Biochemist: The target is the nucleotide exchange factor GrpE from Bacteroidota: MEAIIGIINQVHEVNQKLETKGDLINVSRNISRIKHHLEELGYTFHNPINEDYNDTRTDCEANIIGDFTEGKMYISKVIKPIIFTETNNAPNIIQKAVVIVEQKPE

The starting minibinder is: QRRRGAKTPEELAAERKRKALADEKTQARFMLVWLVKKYRRYKRENPDDQGAIRAALREFKRQYKINSKRYAAAIDRVDKQKEKLVAIRAAQ

Co-folded model of the target and the binder:
């Protein structure tokens, strides 16, 4: 389990680089195939980038930038994705995301 | 006075309940994420069977509707508990 989590975290990092720098050498297809193989092994991950954040979501460990007690927050960077498996036809979270949160512009 | 530096037992219990409800809300949301992923995987694995795809879509829609209602109810419970916690803090 720990090794597969490590693989998923690396796949996430590669995805972030592809989205930032573009897929100049056409490797997105290979990453997609890796994701499908991980799903066949029972592991799925979710990248919560740009989602709303508040203290009632328990799928993330948040690092908050700024000293805000109120205001709308969002996930501005995802260091590690949410990883979950299927148990009894329901998702089971095995890694909380590690994220950076900021106040929404506006 | 203690309210600024320490929490009362009532406040701590209300916070524990809010946390438990937040966990339920998170699980309900992830059921929706999981249902979408399950349908997409089924369609990907069975690309040439349009009848099977249509049947899977109907079942996905049925389950998504049920679980959307569960998620909405979970949101409401968390919101009500937050209001209760605010009231507890104000009374102390």
């Amino acid at each position: 389990m720990e090794a597969i989590i490590g693989i998923i975290n690396q796949v996430h990092e590669v995805n972030q680089k592809l989205e930032t720098k573009g897929d100049l050498i056409n490797v997105s297809r290979n990453i997609s195939r890796i994701k499908h193989h991980l799903e066949e092994l029972g592991y799925t991950f979710h990248n919560p980038i740009n989602e709303d954040y508040n203290d009632t979501r328990t799928d993330c460990e948040a690092n908050i930038i700024g000293d805000f007690t109120e205001g709308k927050m969002y996930i501005s960077k995802v260091i590690k994705p949410i990883i979950f498996t299927e148990t009894n036809n329901a998702p089971n979270i095995i890694q909380k995301a590690v994220v950076i949160v900021e106040q929404k512009p506006e | 006075q203690r309210r600024r530096g320490a929490k009362t037992p009532e406040e701590l219990a209300a916070e524990r309940k809010r946390k438990a409800l937040a966990d339920e809300k998170t699980q309900a949301r992830f059921m929706l994420v999981w249902l979408v992923k399950k349908y997409r995987r089924y369609k990907r694995e069975n690309p040439d069977d349009q009848g099977a795809i249509r049947a899977a879509l109907r079942e996905f829609k049925r389950q998504y509707k049920i679980n959307s209602k569960r998620y909405a109810a979970a949101i409401d419970r968390v919101d009500k508990q937050k209001e209760k916690l605010v009231a507890i803090r104000a009374a102390q």

Structural biologist: Every statement about binding here comes from a prediction, with structures and outcomes alike computed rather than measured.

Biochemist: What happens with F30L and E45K in the binder's first helix?

Structural biologist: The calculation strongly favors this design, making it the parent for further substitutions. F30 lies against the target's H46, D59, I82, F84, P91 and I93, whereas the smaller leucine keeps just P91 and I93. Leucine may fit this nonpolar patch without crowding its polar neighbors. Position 45 goes from no lasting contact to grazing target E40, and reversing its charge near that acid could also help.

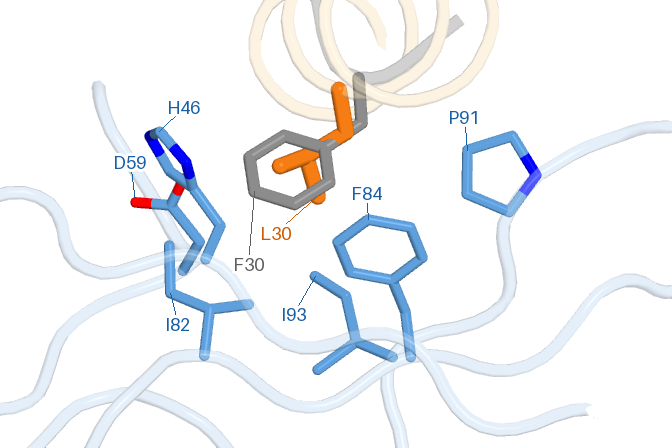
F30L, with the old side chain in gray, the new in orange, and target residues including F84, P91 and I93 in blue. The close-ups each come from a single predicted structure, whose polar contacts are dashed; a bond that most other predictions lack is treated as absent in the text.

Biochemist: What about T26H, V33H and V78N?

Structural biologist: They are strongly disfavored. In the parent, T26 hydrogen-bonds to the backbone and side chain of target T58, V33 rests on target H46, and V78, in the second helix, meets target T56. The variant cannot be placed reliably, so I can only infer that bulkier or more polar side chains spoil these close fits.

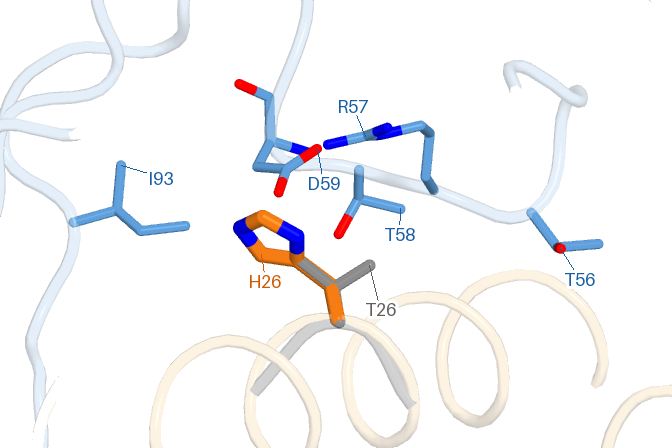
T26H laid onto the parent's pose, near target T56, T58 and D59.

Biochemist: How do W34V and R41Y fare?

Structural biologist: The calculation disfavors them. Valine keeps tryptophan's contacts with target F84 and E86 but not N89 or P91, and Y41 loses arginine's contact with target E39. The binder also shifts, gaining some contacts while breaking its R18 salt bridge to target D55 and K25 hydrogen bond to target T56. The cost may therefore be spread along the helix.

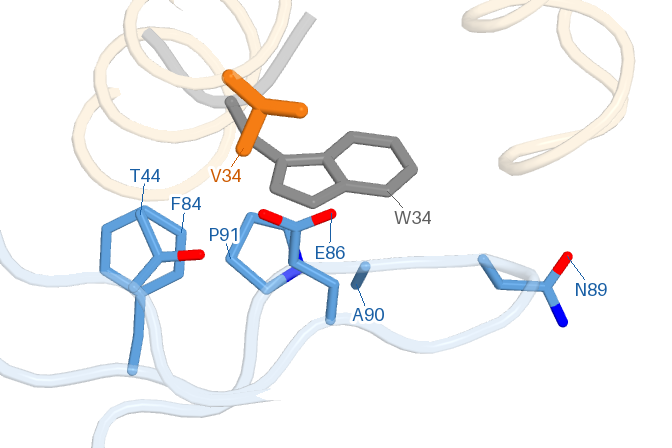
W34V beside target F84, E86, N89 and P91.

Biochemist: And D23Q with R41P?

Structural biologist: That pair is heavily disfavored. Glutamine preserves the hydrogen bond to target T58, but P41 loses touch with target E39, and the pose moves. Proline lacks the backbone NH needed for helical hydrogen bonding, so a distorted first helix is a plausible cause.

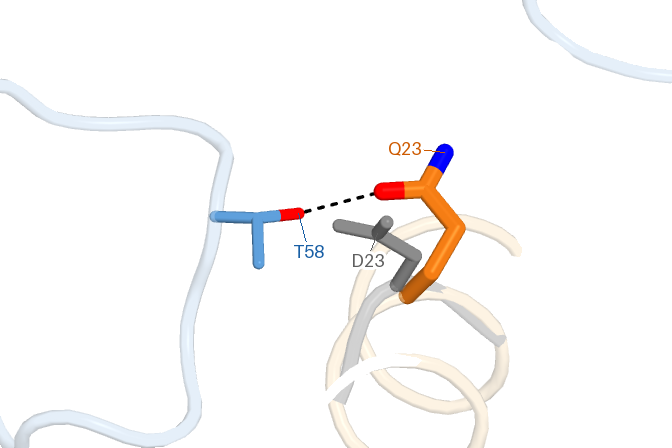
D23Q next to target T58.

Biochemist: What comes of K25N, Q27V and R44Y?

Structural biologist: They are disfavored by a wide margin, and no dependable arrangement emerges. The parent's K25 hydrogen-bonds to target T56, its Q27 to the backbone of target P91, and its R44 pairs with target E39. Valine's side chain cannot hydrogen-bond and tyrosine has no positive charge, so several polar links probably fail together.

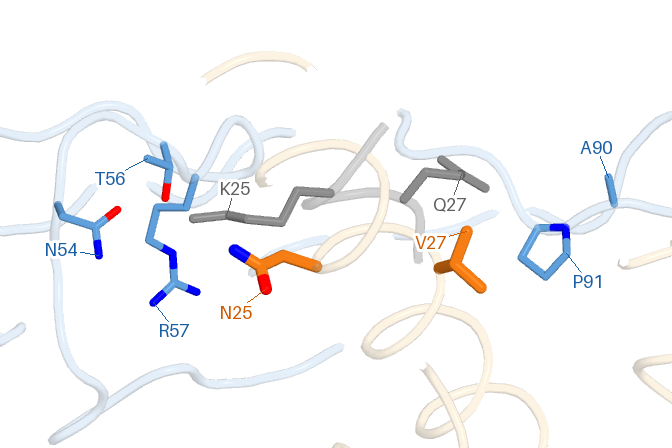
K25N and Q27V with target T56 and P91.

Biochemist: Suppose the substitutions are R29E and K45Y?

Structural biologist: Then the design is disfavored. R29 forms a salt bridge with target E51, despite lying near target R57, while glutamate puts negative charge beside the target's E51 and D59. That repulsion seems to outweigh the hydrogen bond and packing that Y45 gains with target H36.

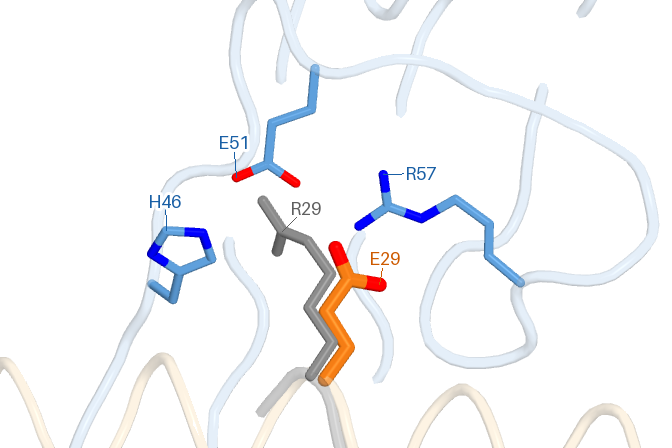
R29E among target H46, E51 and R57.

Biochemist: How about K25R, T26K and R44M?

Structural biologist: The calculation strongly disfavors them and finds no trustworthy pose. Methionine cannot keep the salt bridge to target E39, and a long lysine is unlikely to reproduce threonine's close hydrogen bonds with target T58. Arginine's effect on the bond to target T56 is unknown. T26 looks important, though neither of its replacements comes alone.

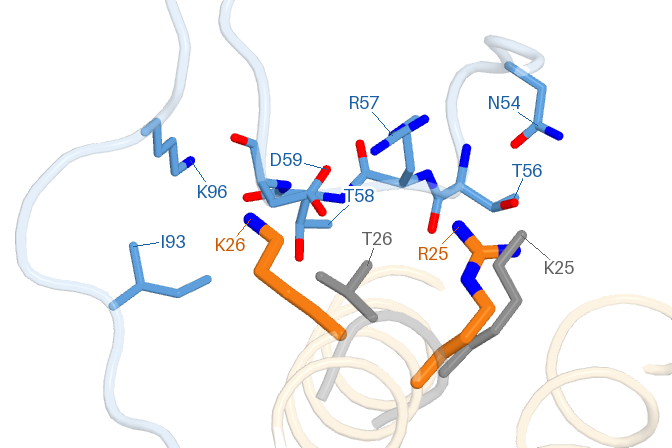
T26K and K25R superimposed on the parent's pose, with target T56, T58 and D59.

Biochemist: What do R18M and K25T do?

Structural biologist: They are neither favored nor disfavored, so the parent stays. M18 touches target D55 without the former salt bridge, and T25 touches target T56 without the former hydrogen bond. Those polar links appear dispensable here, although small packing changes elsewhere may compensate.

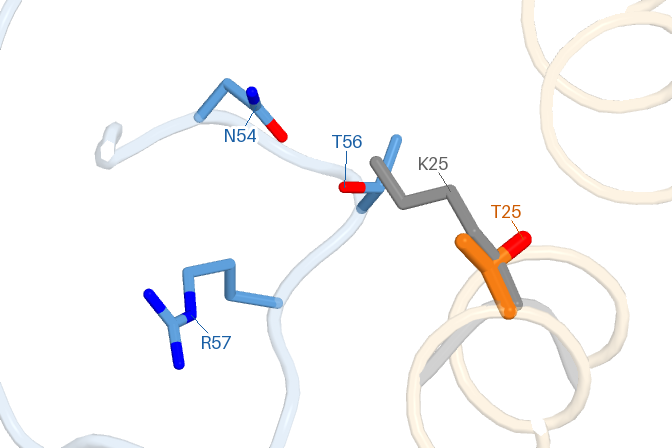
K25T near target N54, T56 and R57.

Biochemist: And R18Y, W34L and K37R together?

Structural biologist: This design is favored and becomes the parent. Y18 trades the salt bridge with target D55 for a hydrogen bond and leans on target T56. L34 gives up the target's N89 and P91 but retains F84 and E86. R37 keeps a hydrogen bond to the backbone of target F45 and adds a salt bridge to target E39, while binder K38 now pairs with target E86. The new charge pairs may explain the gain, but no single substitution can take the credit.

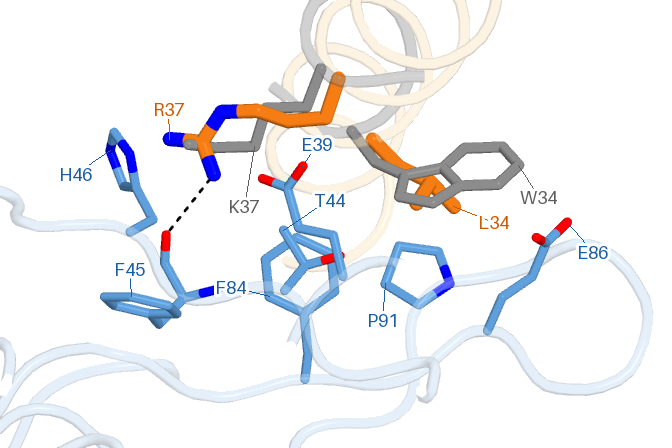
W34L and K37R with target E39, F45, F84 and E86.

Biochemist: Where do R29K, L34A and V78L lead?

Structural biologist: To a strongly disfavored design, whose placement is uncertain. In the parent, R29 pairs with target E51, L34 covers target F84 and E86, and V78 meets target T56. Lysine conserves the charge, but alanine probably leaves a gap over the aromatic ring, and the larger L78 may crowd its site.

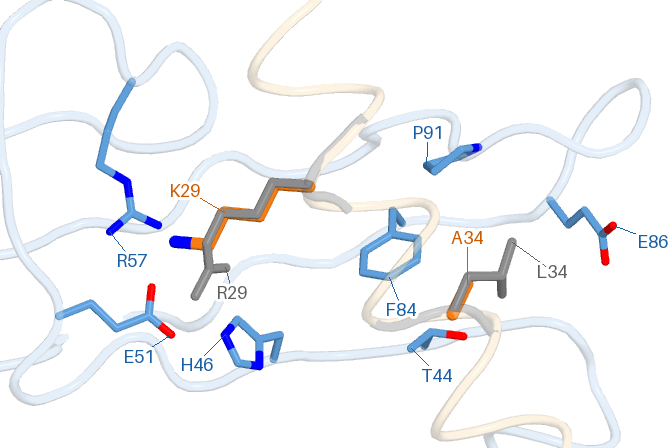
L34A and R29K laid onto the parent's pose, near target E51, F84 and E86.

Biochemist: What about A22I, R29K and L30F?

Structural biologist: The calculation disfavors them sharply. I22 reaches target T58 as well as T56, K29 pairs with target D59 as well as E51 while sitting near target R57, and F30 regains its broad footprint. However, binder Y18 loses its hydrogen bond to target D55, and binder T26 loses one to the backbone of target T56. Extra bulk may disturb neighboring interactions, consistent with the earlier gain when F30 gives way to leucine.

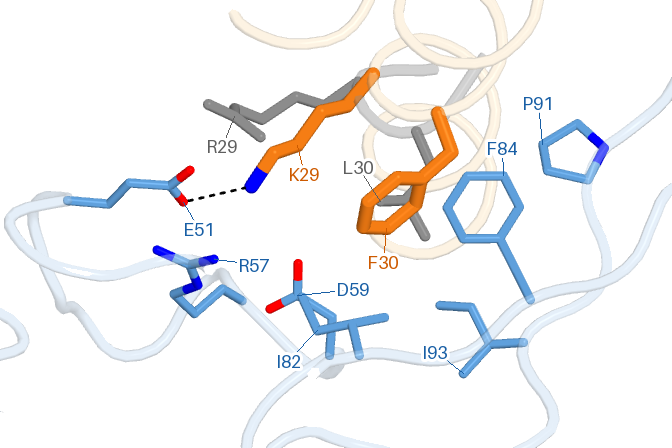
L30F and R29K with target E51, D59, F84 and P91.

Biochemist: How does the design with R41H and R44Y compare?

Structural biologist: It comes out about level, and the parent is kept. H41 retains contact with target E40 and adds the target's E39 and H36, hydrogen-bonding to the latter. Y44 lies against target R33 and H36 but gives up arginine's hydrogen bond to H36 and salt bridge to E39. Gains and losses seem to cancel.

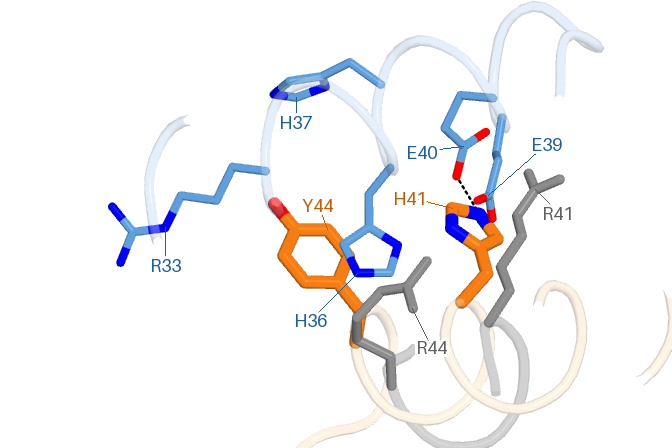
R41H and R44Y beside target R33, H36, E39 and E40.

Biochemist: And D23P with L34K?

Structural biologist: These are strongly disfavored, with no convincing model of the complex. Proline removes the side chain that hydrogen-bonds to target T58 and may bend the helix. Lysine could pair with target E86, but it also brings charge to target F84, where leucine offers a nonpolar surface. Either could be responsible.

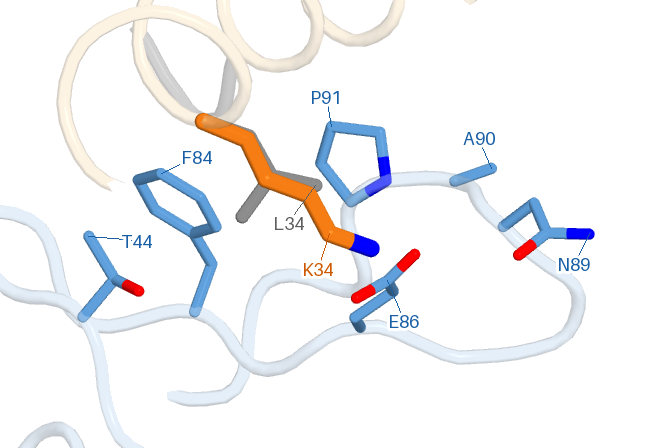
L34K superimposed on the parent's pose, near target F84 and E86.

Biochemist: What is the result of K19R and V33I?

Structural biologist: The calculation favors them, and both carry forward. Position 19 makes no persistent target contact with either side chain. I33 sits against target H46 and F84 just as valine does. Its extra carbon may fill that space better, but the contacts alone do not explain the gain.

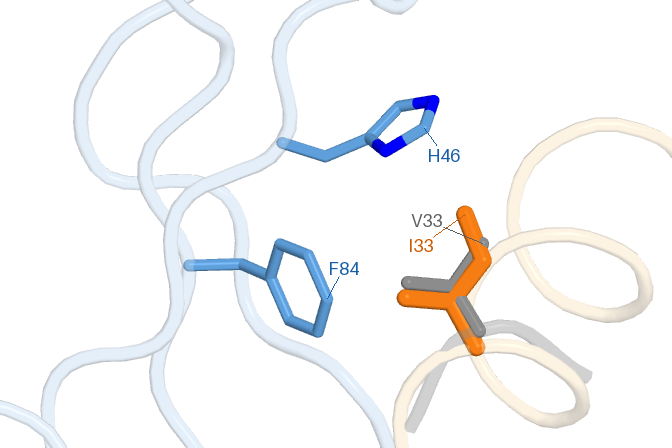
V33I with target H46 and F84.

Biochemist: How do R41F and K82E turn out?

Structural biologist: They are disfavored. Phenylalanine touches target E40 as arginine does, but E82, in the second helix, loses lysine's salt bridge to target D55. Both substitutions remove positive charge facing acidic residues, which probably costs more than binder K45 recovers by pairing with target E40.

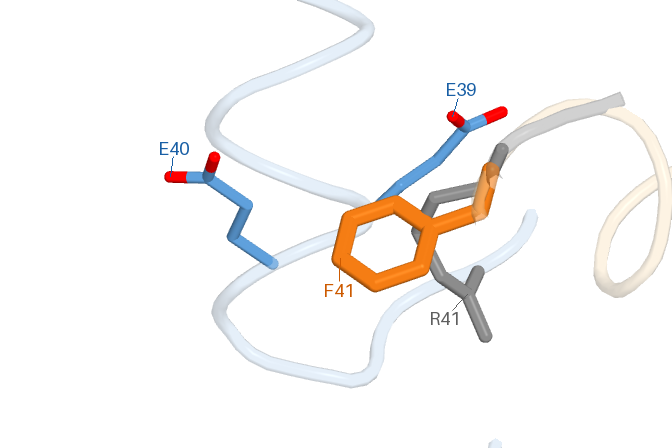
R41F near target E39 and E40.

Biochemist: What about Q27R, L30R and R37L?

Structural biologist: That combination is heavily disfavored and yields no reliable pose. L30R puts a charge where leucine meets the target's nonpolar F84, P91 and I93. L37 cannot supply arginine's bonds to target E39 and the F45 backbone, and Q27R may disrupt the hydrogen bond to target P91. Each plausibly contributes.

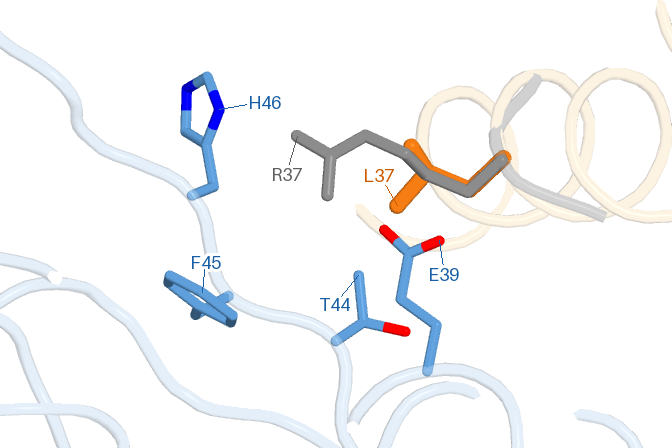
R37L laid onto the parent's pose, with target E39, T44 and F45.

Biochemist: And K25N with L34R?

Structural biologist: The calculation strongly disfavors the pair. N25 only brushes target T56, losing the hydrogen bond. R34 leaves target F84 and forms a salt bridge with target E86, while binder K38 loses its own bridge to that residue. Since the design with K25T tolerates losing the same hydrogen bond, I suspect L34R, which sacrifices nonpolar packing merely to swap charge partners.

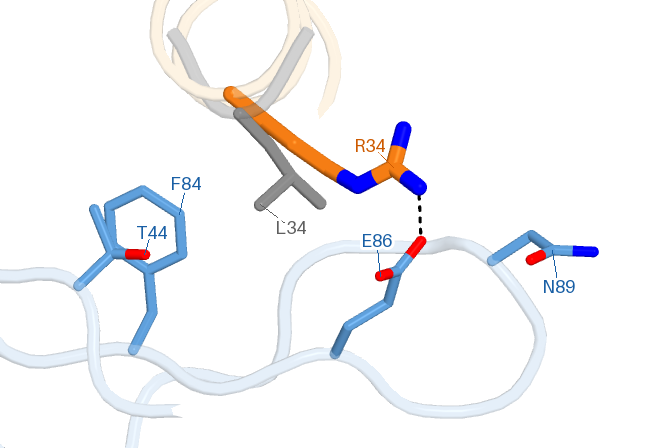
L34R beside target T44, F84, E86 and N89.

Biochemist: Which design is best overall?

Structural biologist: The one carrying R18Y, K19R, F30L, V33I, W34L, K37R and E45K. It is strongly favored over the start, and its interface is predicted with confidence. Its sequence is: QRRRGAKTPEELAAERKYRALADEKTQARLMLILLVRKYRRYKRKNPDDQGAIRAALREFKRQYKINSKRYAAAIDRVDKQKEKLVAIRAAQ

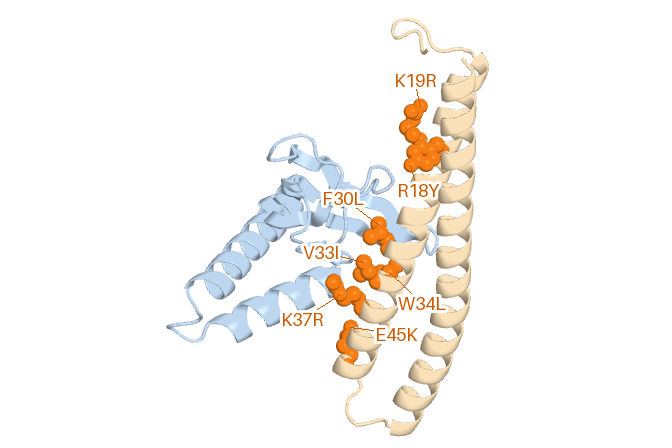
The final complex, with the target in pale blue, the binder in pale orange, and side chains that differ from the start as orange spheres.

Biochemist: So what does this target want from a binder?

Structural biologist: The predictions favor a helix with a medium-sized aliphatic center: binder L30, I33 and L34 against the target surface formed by H46, F84, P91 and I93. On one side, they favor keeping the binder's short polar D23 and T26 bonded to target T58, Q27 bonded to the backbone of target P91, and the compact A22 and V78 against target T56. Around this center, positive side chains suit the target's acids, with binder R29, R37, K38 and K82 meeting target E51, E39, E86 and D55, respectively.

Binder positions 18, 25, 41 and 44 accept some alternatives. The calculation disfavors designs with proline in the contact helix, charge at 30 or 34, a very small residue at 34, bulk at 26, or acids at 29 or 82, and it prefers those with leucine over phenylalanine at 30. Because the substitutions always come in groups, each of these preferences remains an inference.